Designing a minibinder against a DUF7674 domain-containing protein from Hyphomicrobiales

Target sequence: MVEPPITREDMFAPLLAADESFRPLWSAFLEEWADEAELPLYIALHALDEHIQEYLEAGRNEKLDAIFSVVERWHLHGDHYVRVAATVGLLEGLQNRLGAKPDKMAALERRLGPDCRRWWKRLNRFWQGDTDALSGLADRPSSP

Starting binder, 68 residues: MFGLNYTEVELAFTSARRGEDFDLSEFTEKELRLLARMMKKAGISPSLIKNPEYAEIIKELIEEVEKL

Here is the predicted structure of the unmutated complex.
Amino acid sequence: MVEPPITREDMFAPLLAADESFRPLWSAFLEEWADEAELPLYIALHALDEHIQEYLEAGRNEKLDAIFSVVERWHLHGDHYVRVAATVGLLEGLQNRLGAKPDKMAALERRLGPDCRRWWKRLNRFWQGDTDALSGLADRPSSP
Amino acid sequence: MFGLNYTEVELAFTSARRGEDFDLSEFTEKELRLLARMMKKAGISPSLIKNPEYAEIIKELIEEVEKL
């Protein structure tokens, strides 16, 4: 049976369950952006990129595994928004942060789930000029 | 009334983070203010916007966010 997709409203709940240490950053984001009609979740993903980089530099592989188990679910079971956010909002930001650190790039890639790693590699090709590397990522959702 | 497309602004934010050109002429004033607020929060300099007219518009909007 096909499960209902993960939506922008649902996507951070499993992340907080997987890593309670992110909760202060999430709470600060909610407070700071409460005046917006919709939350700009890419800001929270930007904070998550920094959080992930800190774990990577500290060698906290168990934390990385827990987080990327959630990101794998975002790629496999997310709706259109969540799938694009997981790649363009999160993974691209990580590659931008780690681009000058090849050992860290390789170490992080080893912690990714299989579908996440596929999009990670397609992003690397995109940076190298393969403009079709992200084809299919941003499929349009069904009309209501 | 003026609508705000948060997803389009989020995609523009990632373009700015990458240092890529993007077309701001299709964005409403509310959307540009959101973009500027997001760029300010993430520490993304308006100088990464290659079109100098757009860079100046965003710079002015970031300065307005700082006054709030």
């Amino acid at each position: 049976m096909v499960e209902p997709p993960i939506t922008r409203e649902d996507m951070f709940a499993p992340l907080l369950a997987a890593d309670e240490s992110f909760r202060p950053l999430w709470s600060a984001f909610l407070e700071e952006w409460a005046d917006e009609a919709e939350l700009p979740l890419y800001i929270a993903l930007h904070a998550l990129d920094e959080h992930i980089q800190e774990y990577l530099e500290a060698g906290r592989n168990e934390k990385l595994d827990a987080i990327f188990s959630v990101v794998e679910r975002w790629h496999l079971h997310g709706d259109h928004y969540v799938r694009v956010a997981a790649t363009v909002g999160l993974l691209e930001g990580l590659q931008n942060r780690l681009g000058a650190k090849p050992d860290k790039m390789a170490a992080l890639e080893r912690r990714l789930g299989p579908d996440c790693r596929r999009w990670w590699k397609r992003l690397n090709r995109f940076w190298q000029g393969d403009t079709d590397a992200l084809s299919g990522l941003a499929d349009r959702p069904s009309s209501p | 009334m003026f609508g705000l497309n948060y997803t389009e602004v989020e995609l523009a934010f990632t373009s700015a983070r990458r240092g890529e050109d993007f077309d701001l002429s299709e964005f409403t004033e509310k959307e540009l203010r959101l973009l500027a607020r997001m760029m300010k929060k993430a520490g993304i300099s308006p100088s990464l916007i290659k079109n100098p007219e757009y860079a100046e518009i965003i710079k002015e909007l970031i300065e307005e966010v700082e006054k709030l």

However plausible they seem, all structures and binding effects here are computed predictions, not measurements.

1. The binder's Phe13, in its first helix, rests against target Tyr42 and Ile43. If we mutate phenylalanine 13 to leucine, should we expect improvement? Prediction: No, expect no meaningful change. Leucine only grazes Ile43, while binder Arg17 gains a salt bridge to target Glu92 and contact with Asn96, perhaps compensating. The starting design remains the current lead.

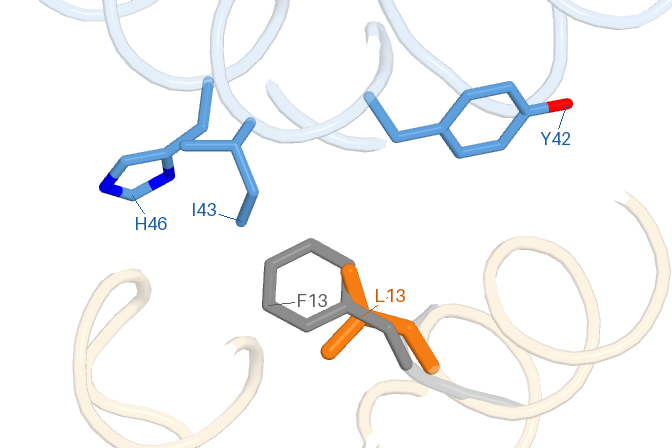
Phenylalanine 13 to leucine beside target Tyr42, Ile43 and His46, with the old side chain gray, the new one orange and target residues blue. The close-ups each come from a single predicted structure, whose polar contacts are dashed; the text counts only contacts that most of the models share.

2. In the binder's second helix, Arg37 forms salt bridges with target Asp35 and Glu36, Met38 lies against Trp33, Pro40 and Ile43, and Lys41 pairs with Glu32. Does a variant with arginine 37 to methionine, methionine 38 to leucine and lysine 41 to glycine at least match the current lead? Prediction: No, it falls far short. No reliable binding pose emerges. Removing positive charges that face an acidic patch is a likely cause, though the mutations cannot be separated.

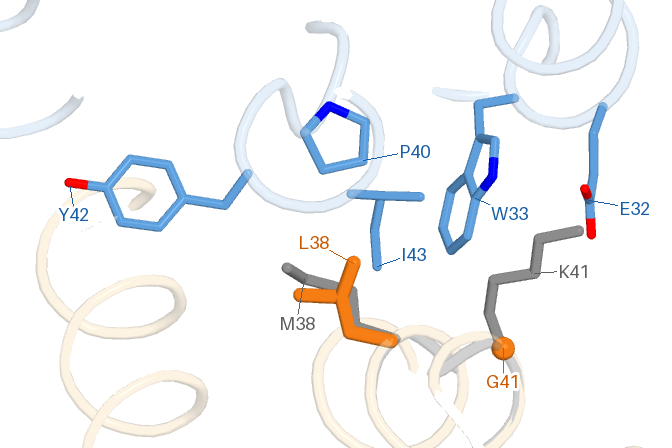
Methionine 38 to leucine and lysine 41 to glycine, overlaid on the earlier pose near target Glu32, Trp33 and Ile43.

3. Binder Tyr6 hydrogen-bonds to target Glu36 and the Ala37 backbone, Glu10 to target Tyr81 and the backbone of Leu41 and Tyr42, and Arg37 to the target's Glu32 backbone. What is the net effect of tyrosine 6 to phenylalanine, glutamate 10 to isoleucine and arginine 37 to tyrosine? Prediction: A large loss in binding. The binder cannot be placed with confidence, plausibly because phenylalanine and isoleucine lack hydrogen-bonding side chains and tyrosine lacks arginine's charge.

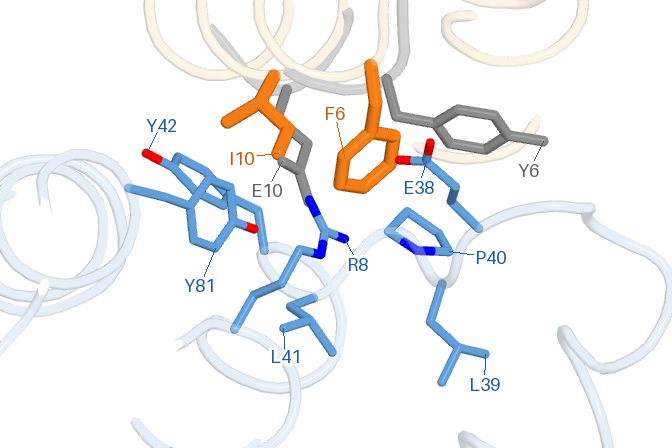
Glutamate 10 to isoleucine and tyrosine 6 to phenylalanine, overlaid on the earlier pose near target Glu38, Leu41, Tyr42 and Tyr81.

4. Binder Glu10 and Lys41 make the contacts above, Arg17 hydrogen-bonds to the target's Val88 backbone, and Ala42 touches target His46. What affinity change is expected from glutamate 10 to aspartate, arginine 17 to phenylalanine, lysine 41 to glutamate and alanine 42 to aspartate? Prediction: A large decrease. The pose is uncertain. Asp10 may be too short to reach its partners, and the added acids in the second helix may repel this acidic surface.

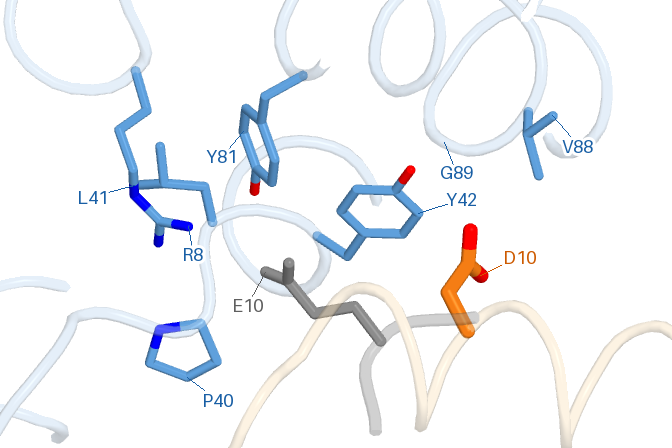
Glutamate 10 to aspartate, overlaid on the earlier pose near target Leu41, Tyr42 and Tyr81.

5. Binder Arg17, in the first helix, reaches the backbone of target Val88. Should arginine 17 to leucine alone improve the binder? Prediction: No, expect a decline. Leucine merely brushes target His46 and Asn96. Its shorter, nonpolar side chain cannot donate a hydrogen bond, which probably explains the loss.

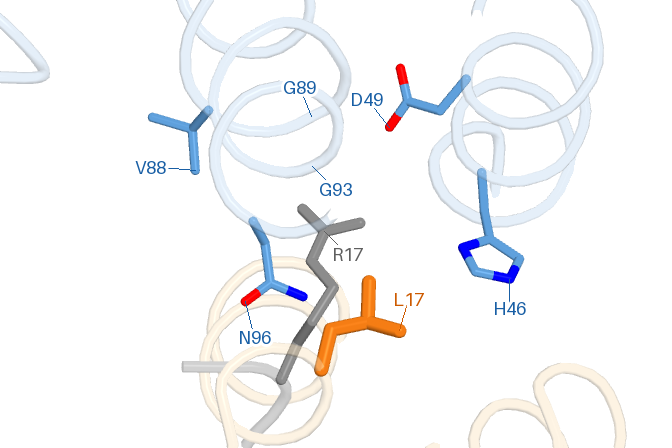
Arginine 17 to leucine near target His46, Val88 and Asn96.

6. Binder Arg18 lies against target Trp127 and forms a salt bridge with Glu92. Is arginine 18 to glutamine at least as good as the current lead? Prediction: Yes, and it surpasses it. Glutamine gives up the salt bridge but still touches both residues, and binder Arg17 gains a hydrogen bond to target His46. A smaller, neutral neighbor may let Arg17 settle better. This variant becomes the current lead.

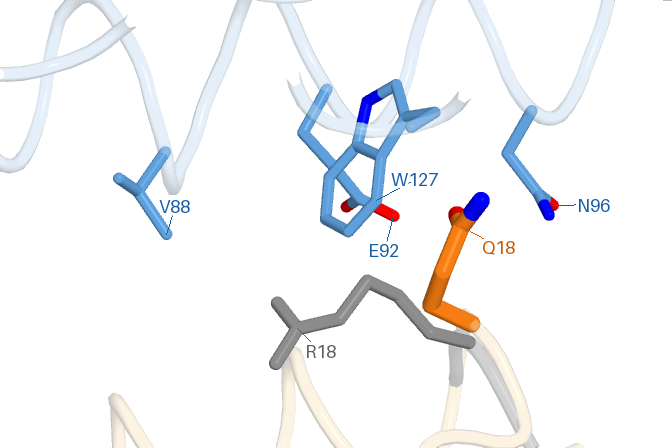
Arginine 18 to glutamine beside target Glu92 and Trp127.

7. Binder Glu10 bonds to the target backbone, Gln18 touches target Glu92 and Trp127, Met38 meets Trp33, Pro40 and Ile43, and Ala42 meets His46. What is the net effect of glutamate 10 to tryptophan, glutamine 18 to arginine, methionine 38 to phenylalanine and alanine 42 to leucine? Prediction: A large loss in binding. The binder shifts. Trp10 contacts target Tyr42 and Val88 but loses glutamate's hydrogen bonds, and Arg18 touches only Trp127. Phe38 keeps methionine's partners and Leu42 adds target Ile43, yet binder Phe13 and Thr14 lose packing. The added bulk probably displaces the first helix.

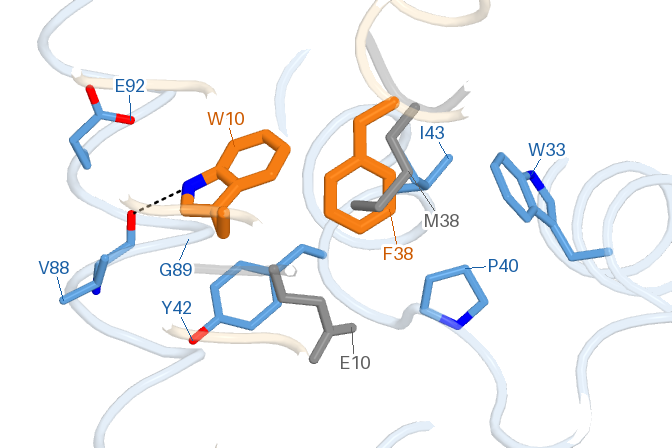
Glutamate 10 to tryptophan and methionine 38 to phenylalanine near target Trp33, Tyr42, Ile43 and Val88.

8. Binder Glu8 has no lasting target contact, Arg17 now hydrogen-bonds to target His46 and the Val88 and Gly89 backbone, and Lys41 pairs with target Glu32. How should affinity change with glutamate 8 to isoleucine, arginine 17 to tyrosine and lysine 41 to valine? Prediction: A large decrease. No dependable pose is found. Losing long, basic side chains from both contacting helices is the likeliest explanation.

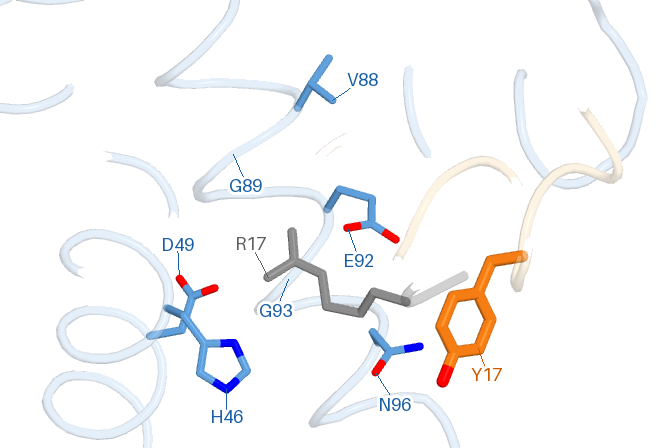
Arginine 17 to tyrosine, overlaid on the earlier pose near target His46, Val88 and Gly89.

9. Binder Arg17 holds those same bonds, Glu20 in the following loop touches target Trp127, and Lys40 has no regular partner. Should we expect improvement from arginine 17 to alanine, glutamate 20 to arginine and lysine 40 to leucine? Prediction: No, expect a decline. Arg20 pairs with target Glu92 and leans on Phe126, and Leu40 stays clear of the target. Ala17 only skims target Asn96, and binder Lys41 loses touch with target Ile43. The missing Arg17 bonds may outweigh the new charge pair.

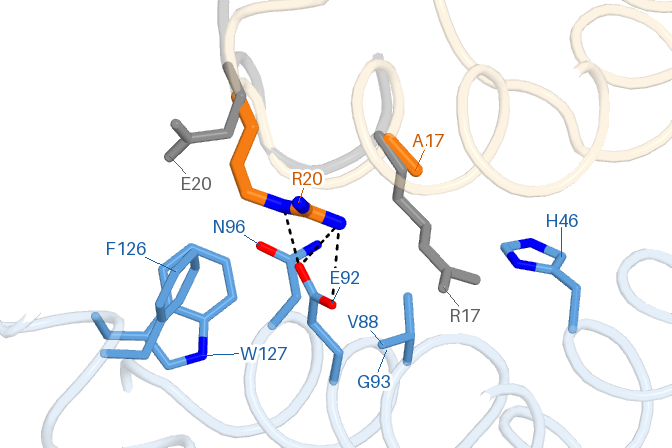
Arginine 17 to alanine and glutamate 20 to arginine near target His46, Glu92 and Phe126.

10. Binder Leu4 and Glu26 are loop residues without steady target contacts, Thr7 grazes target Arg8 and Tyr81, and Arg17 bonds to target His46 and nearby backbone. Does combining leucine 4 to isoleucine, threonine 7 to glutamate, arginine 17 to alanine and glutamate 26 to lysine keep pace with the current lead? Prediction: Yes, it roughly matches it. Ala17 again loses the bonds, but Glu7 hydrogen-bonds to target His80 and rests on Tyr81, possibly compensating. Arg17 therefore seems useful but not indispensable. These mutations are not carried forward.

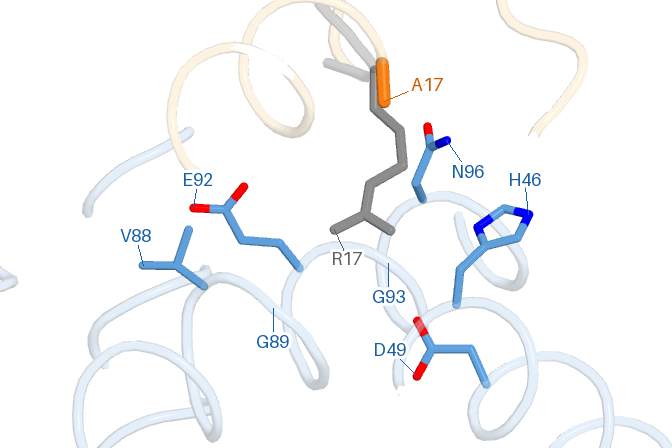
Arginine 17 to alanine near target His46, Val88, Gly89 and Asn96.

11. Binder Tyr6 and Arg37 both engage the target's acidic loop around Glu36, while Met38 covers target Trp33, Pro40 and Ile43. What is the net effect of tyrosine 6 to isoleucine, arginine 37 to leucine and methionine 38 to valine? Prediction: A large loss in binding. The binder's placement is unresolved. Branched hydrocarbons offer the loop neither hydrogen bonds nor charge, and valine may lack methionine's reach.

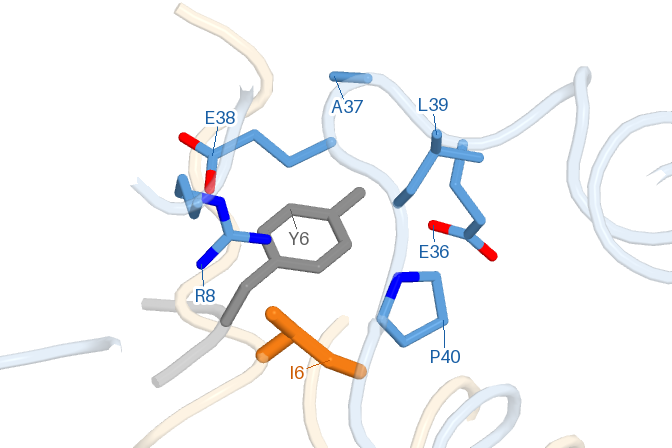
Tyrosine 6 to isoleucine, overlaid on the earlier pose near target Glu36, Ala37 and Glu38.

12. Binder Gln18 sits against target Glu92 and Trp127, whereas Leu4 and the third helix's Val65 make no consistent contact. What affinity change is expected from leucine 4 to isoleucine, glutamine 18 to asparagine and valine 65 to leucine? Prediction: An increase. Asn18 keeps both partners and hydrogen-bonds to Glu92, Ile4 brushes target Glu36, and Leu65 stays off the interface. The shorter amide may fit better, but its contribution is not isolated. All three mutations enter the current lead.

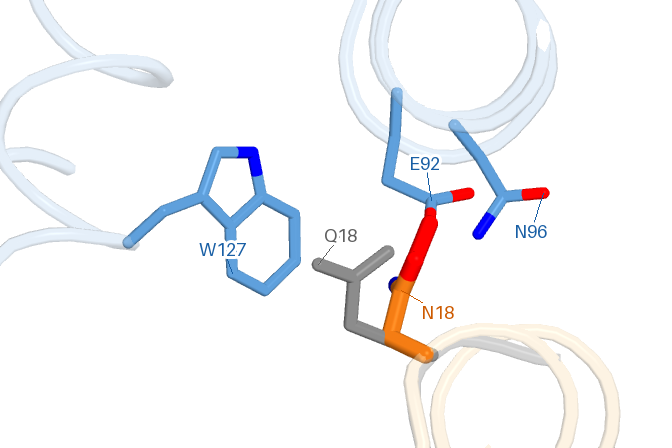
Glutamine 18 to asparagine beside target Glu92 and Trp127.

13. Binder Arg17 bonds to target His46, Gly89 and Asn96, Glu20 touches Phe126 and Trp127, and Arg37 and Lys41 pair with the target's acidic patch. Should arginine 17 to histidine, glutamate 20 to methionine, arginine 37 to glycine and lysine 41 to tyrosine improve binding? Prediction: No, expect a steep decline. There is no trustworthy pose. Much of the complementary charge disappears, and glycine may also loosen the second helix.

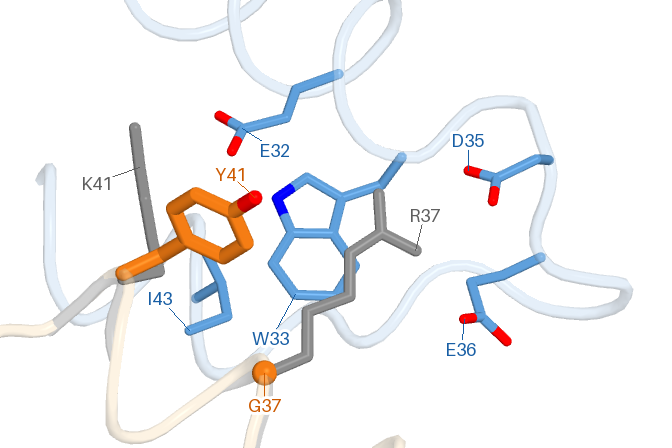
Lysine 41 to tyrosine and arginine 37 to glycine, overlaid on the earlier pose near target Glu32, Trp33, Asp35 and Glu36.

14. Binder Thr14 nestles against target Tyr42 and Val88, Asn18 bonds to Glu92, Arg37 pairs with Asp35 and Glu36, and Ala42 touches His46. Can threonine 14 to isoleucine, asparagine 18 to phenylalanine, arginine 37 to lysine and alanine 42 to serine together equal the current lead? Prediction: No, they fall well short. The complex is not modelled confidently. Larger nonpolar groups at 14 and 18 may crowd the interface, and lysine may not reproduce arginine's spread of bonds.

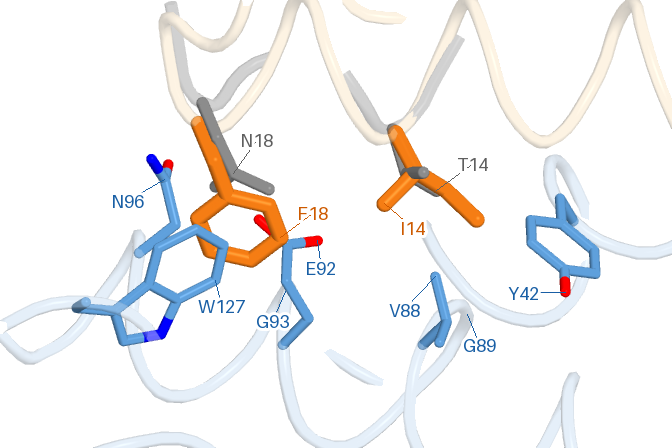
Asparagine 18 to phenylalanine and threonine 14 to isoleucine, overlaid on the earlier pose near target Tyr42, Val88, Glu92 and Trp127.

15. Binder Leu61, in the third helix, has no steady contact with the target. What is the net effect of leucine 61 to tyrosine? Prediction: Essentially no effect on binding. Tyrosine also stays away from the target, which presumably explains the tie. The current lead keeps leucine.

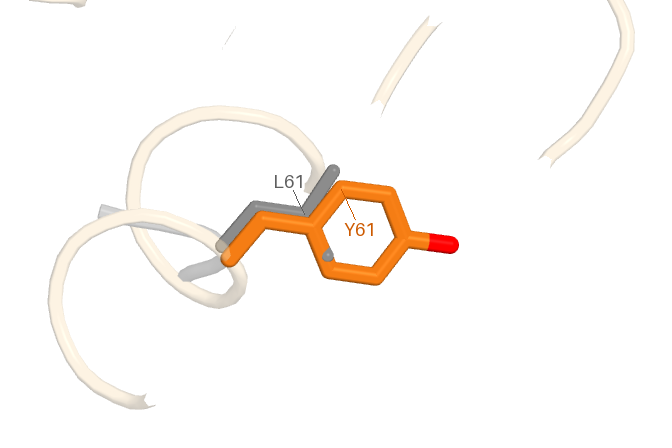
Leucine 61 to tyrosine, with no target residue near enough to draw.

16. Binder Glu20 lies against target Phe126 and Trp127, while Phe2, Lys40 and Asn51 have no regular partners. How should affinity change with phenylalanine 2 to serine, glutamate 20 to arginine, lysine 40 to leucine and asparagine 51 to aspartate? Prediction: An increase. Arg20 pairs with target Glu92 and touches Phe126, while Ser2 grazes target Ala37. Binder Asn18 loses its hydrogen bond, but Glu10 gains a salt bridge to target Arg8, Thr14 bonds to the Val88 backbone and Phe13 reaches His46. Arg20 and Leu40 also appeared in variant 9, so keeping Arg17 may matter here, though other positions differ too. All four mutations join the current lead.

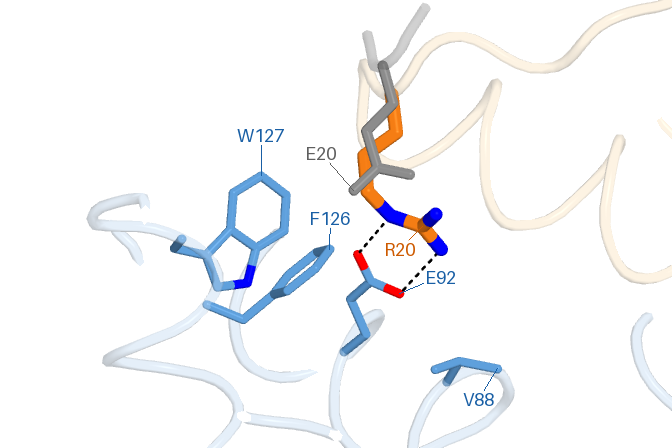
Glutamate 20 to arginine near target Glu92, Phe126 and Trp127.

17. Binder Glu10 engages target Arg8, Tyr81 and the backbone, Arg17 now also pairs with target Asp49, Met38 covers Trp33, Pro40 and Ile43, and Ala42 meets His46. Should we expect improvement from glutamate 10 to leucine, arginine 17 to serine, methionine 38 to leucine and alanine 42 to glutamine? Prediction: No, expect a sharp decline. No pose can be assigned with confidence, probably because both charged anchors of the first helix go at once.

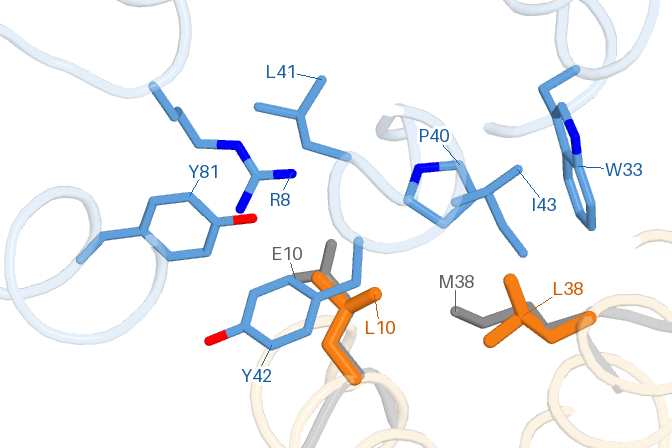
Glutamate 10 to leucine and methionine 38 to leucine, overlaid on the earlier pose near target Arg8, Trp33, Tyr42 and Tyr81.

The best design overall is variant 16, which has a confidently modelled interface and is predicted to bind far better than the start. It carries Ser2, Ile4, Asn18, Arg20, Leu40, Asp51 and Leu65.

Its sequence: MSGINYTEVELAFTSARNGRDFDLSEFTEKELRLLARMMLKAGISPSLIKDPEYAEIIKELIEELEKL

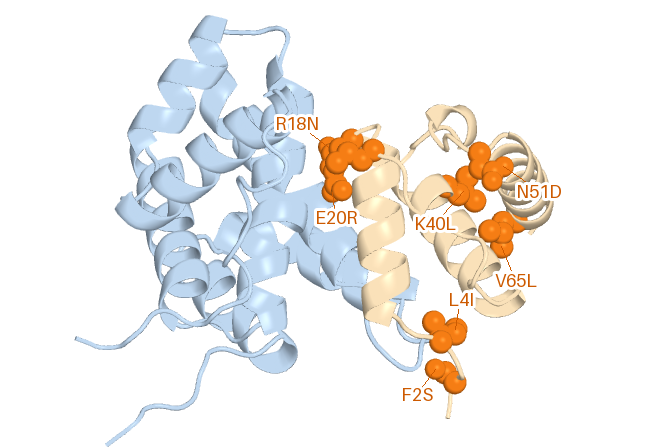
The final complex, with the target pale blue, the binder pale orange and side chains that differ from the start as orange spheres.

What does this target want from a binder? Along the first helix, the predictions favor Tyr6 to bond with the target's acidic loop, Glu10 to meet target Arg8, Tyr81 and the Leu41 and Tyr42 backbone, and a compact Thr14 against target Tyr42 and Val88. Position 13 accepts phenylalanine or leucine beside target Ile43. Arginine is favored at 17, reaching target His46, Asp49 and nearby backbone, although alanine is tolerated in one combination. Position 18 does best with a neutral amide beside target Glu92 and Trp127, and the best design pairs Glu92 with Arg20 instead.

Along the second helix, the predictions favor Arg37 and Lys41 facing target Glu32, Asp35 and Glu36, Met38 over target Trp33, Pro40 and Ile43, and a small Ala42 against target His46. They disfavor trading the polar anchors for nonpolar groups, adding acids opposite the acidic patch, and crowding the interface. Every variant altering binder position 6, 10, 14, 37, 38, 41 or 42 is predicted to bind far worse, but each carries several mutations, so the importance of any one of these positions remains an inference.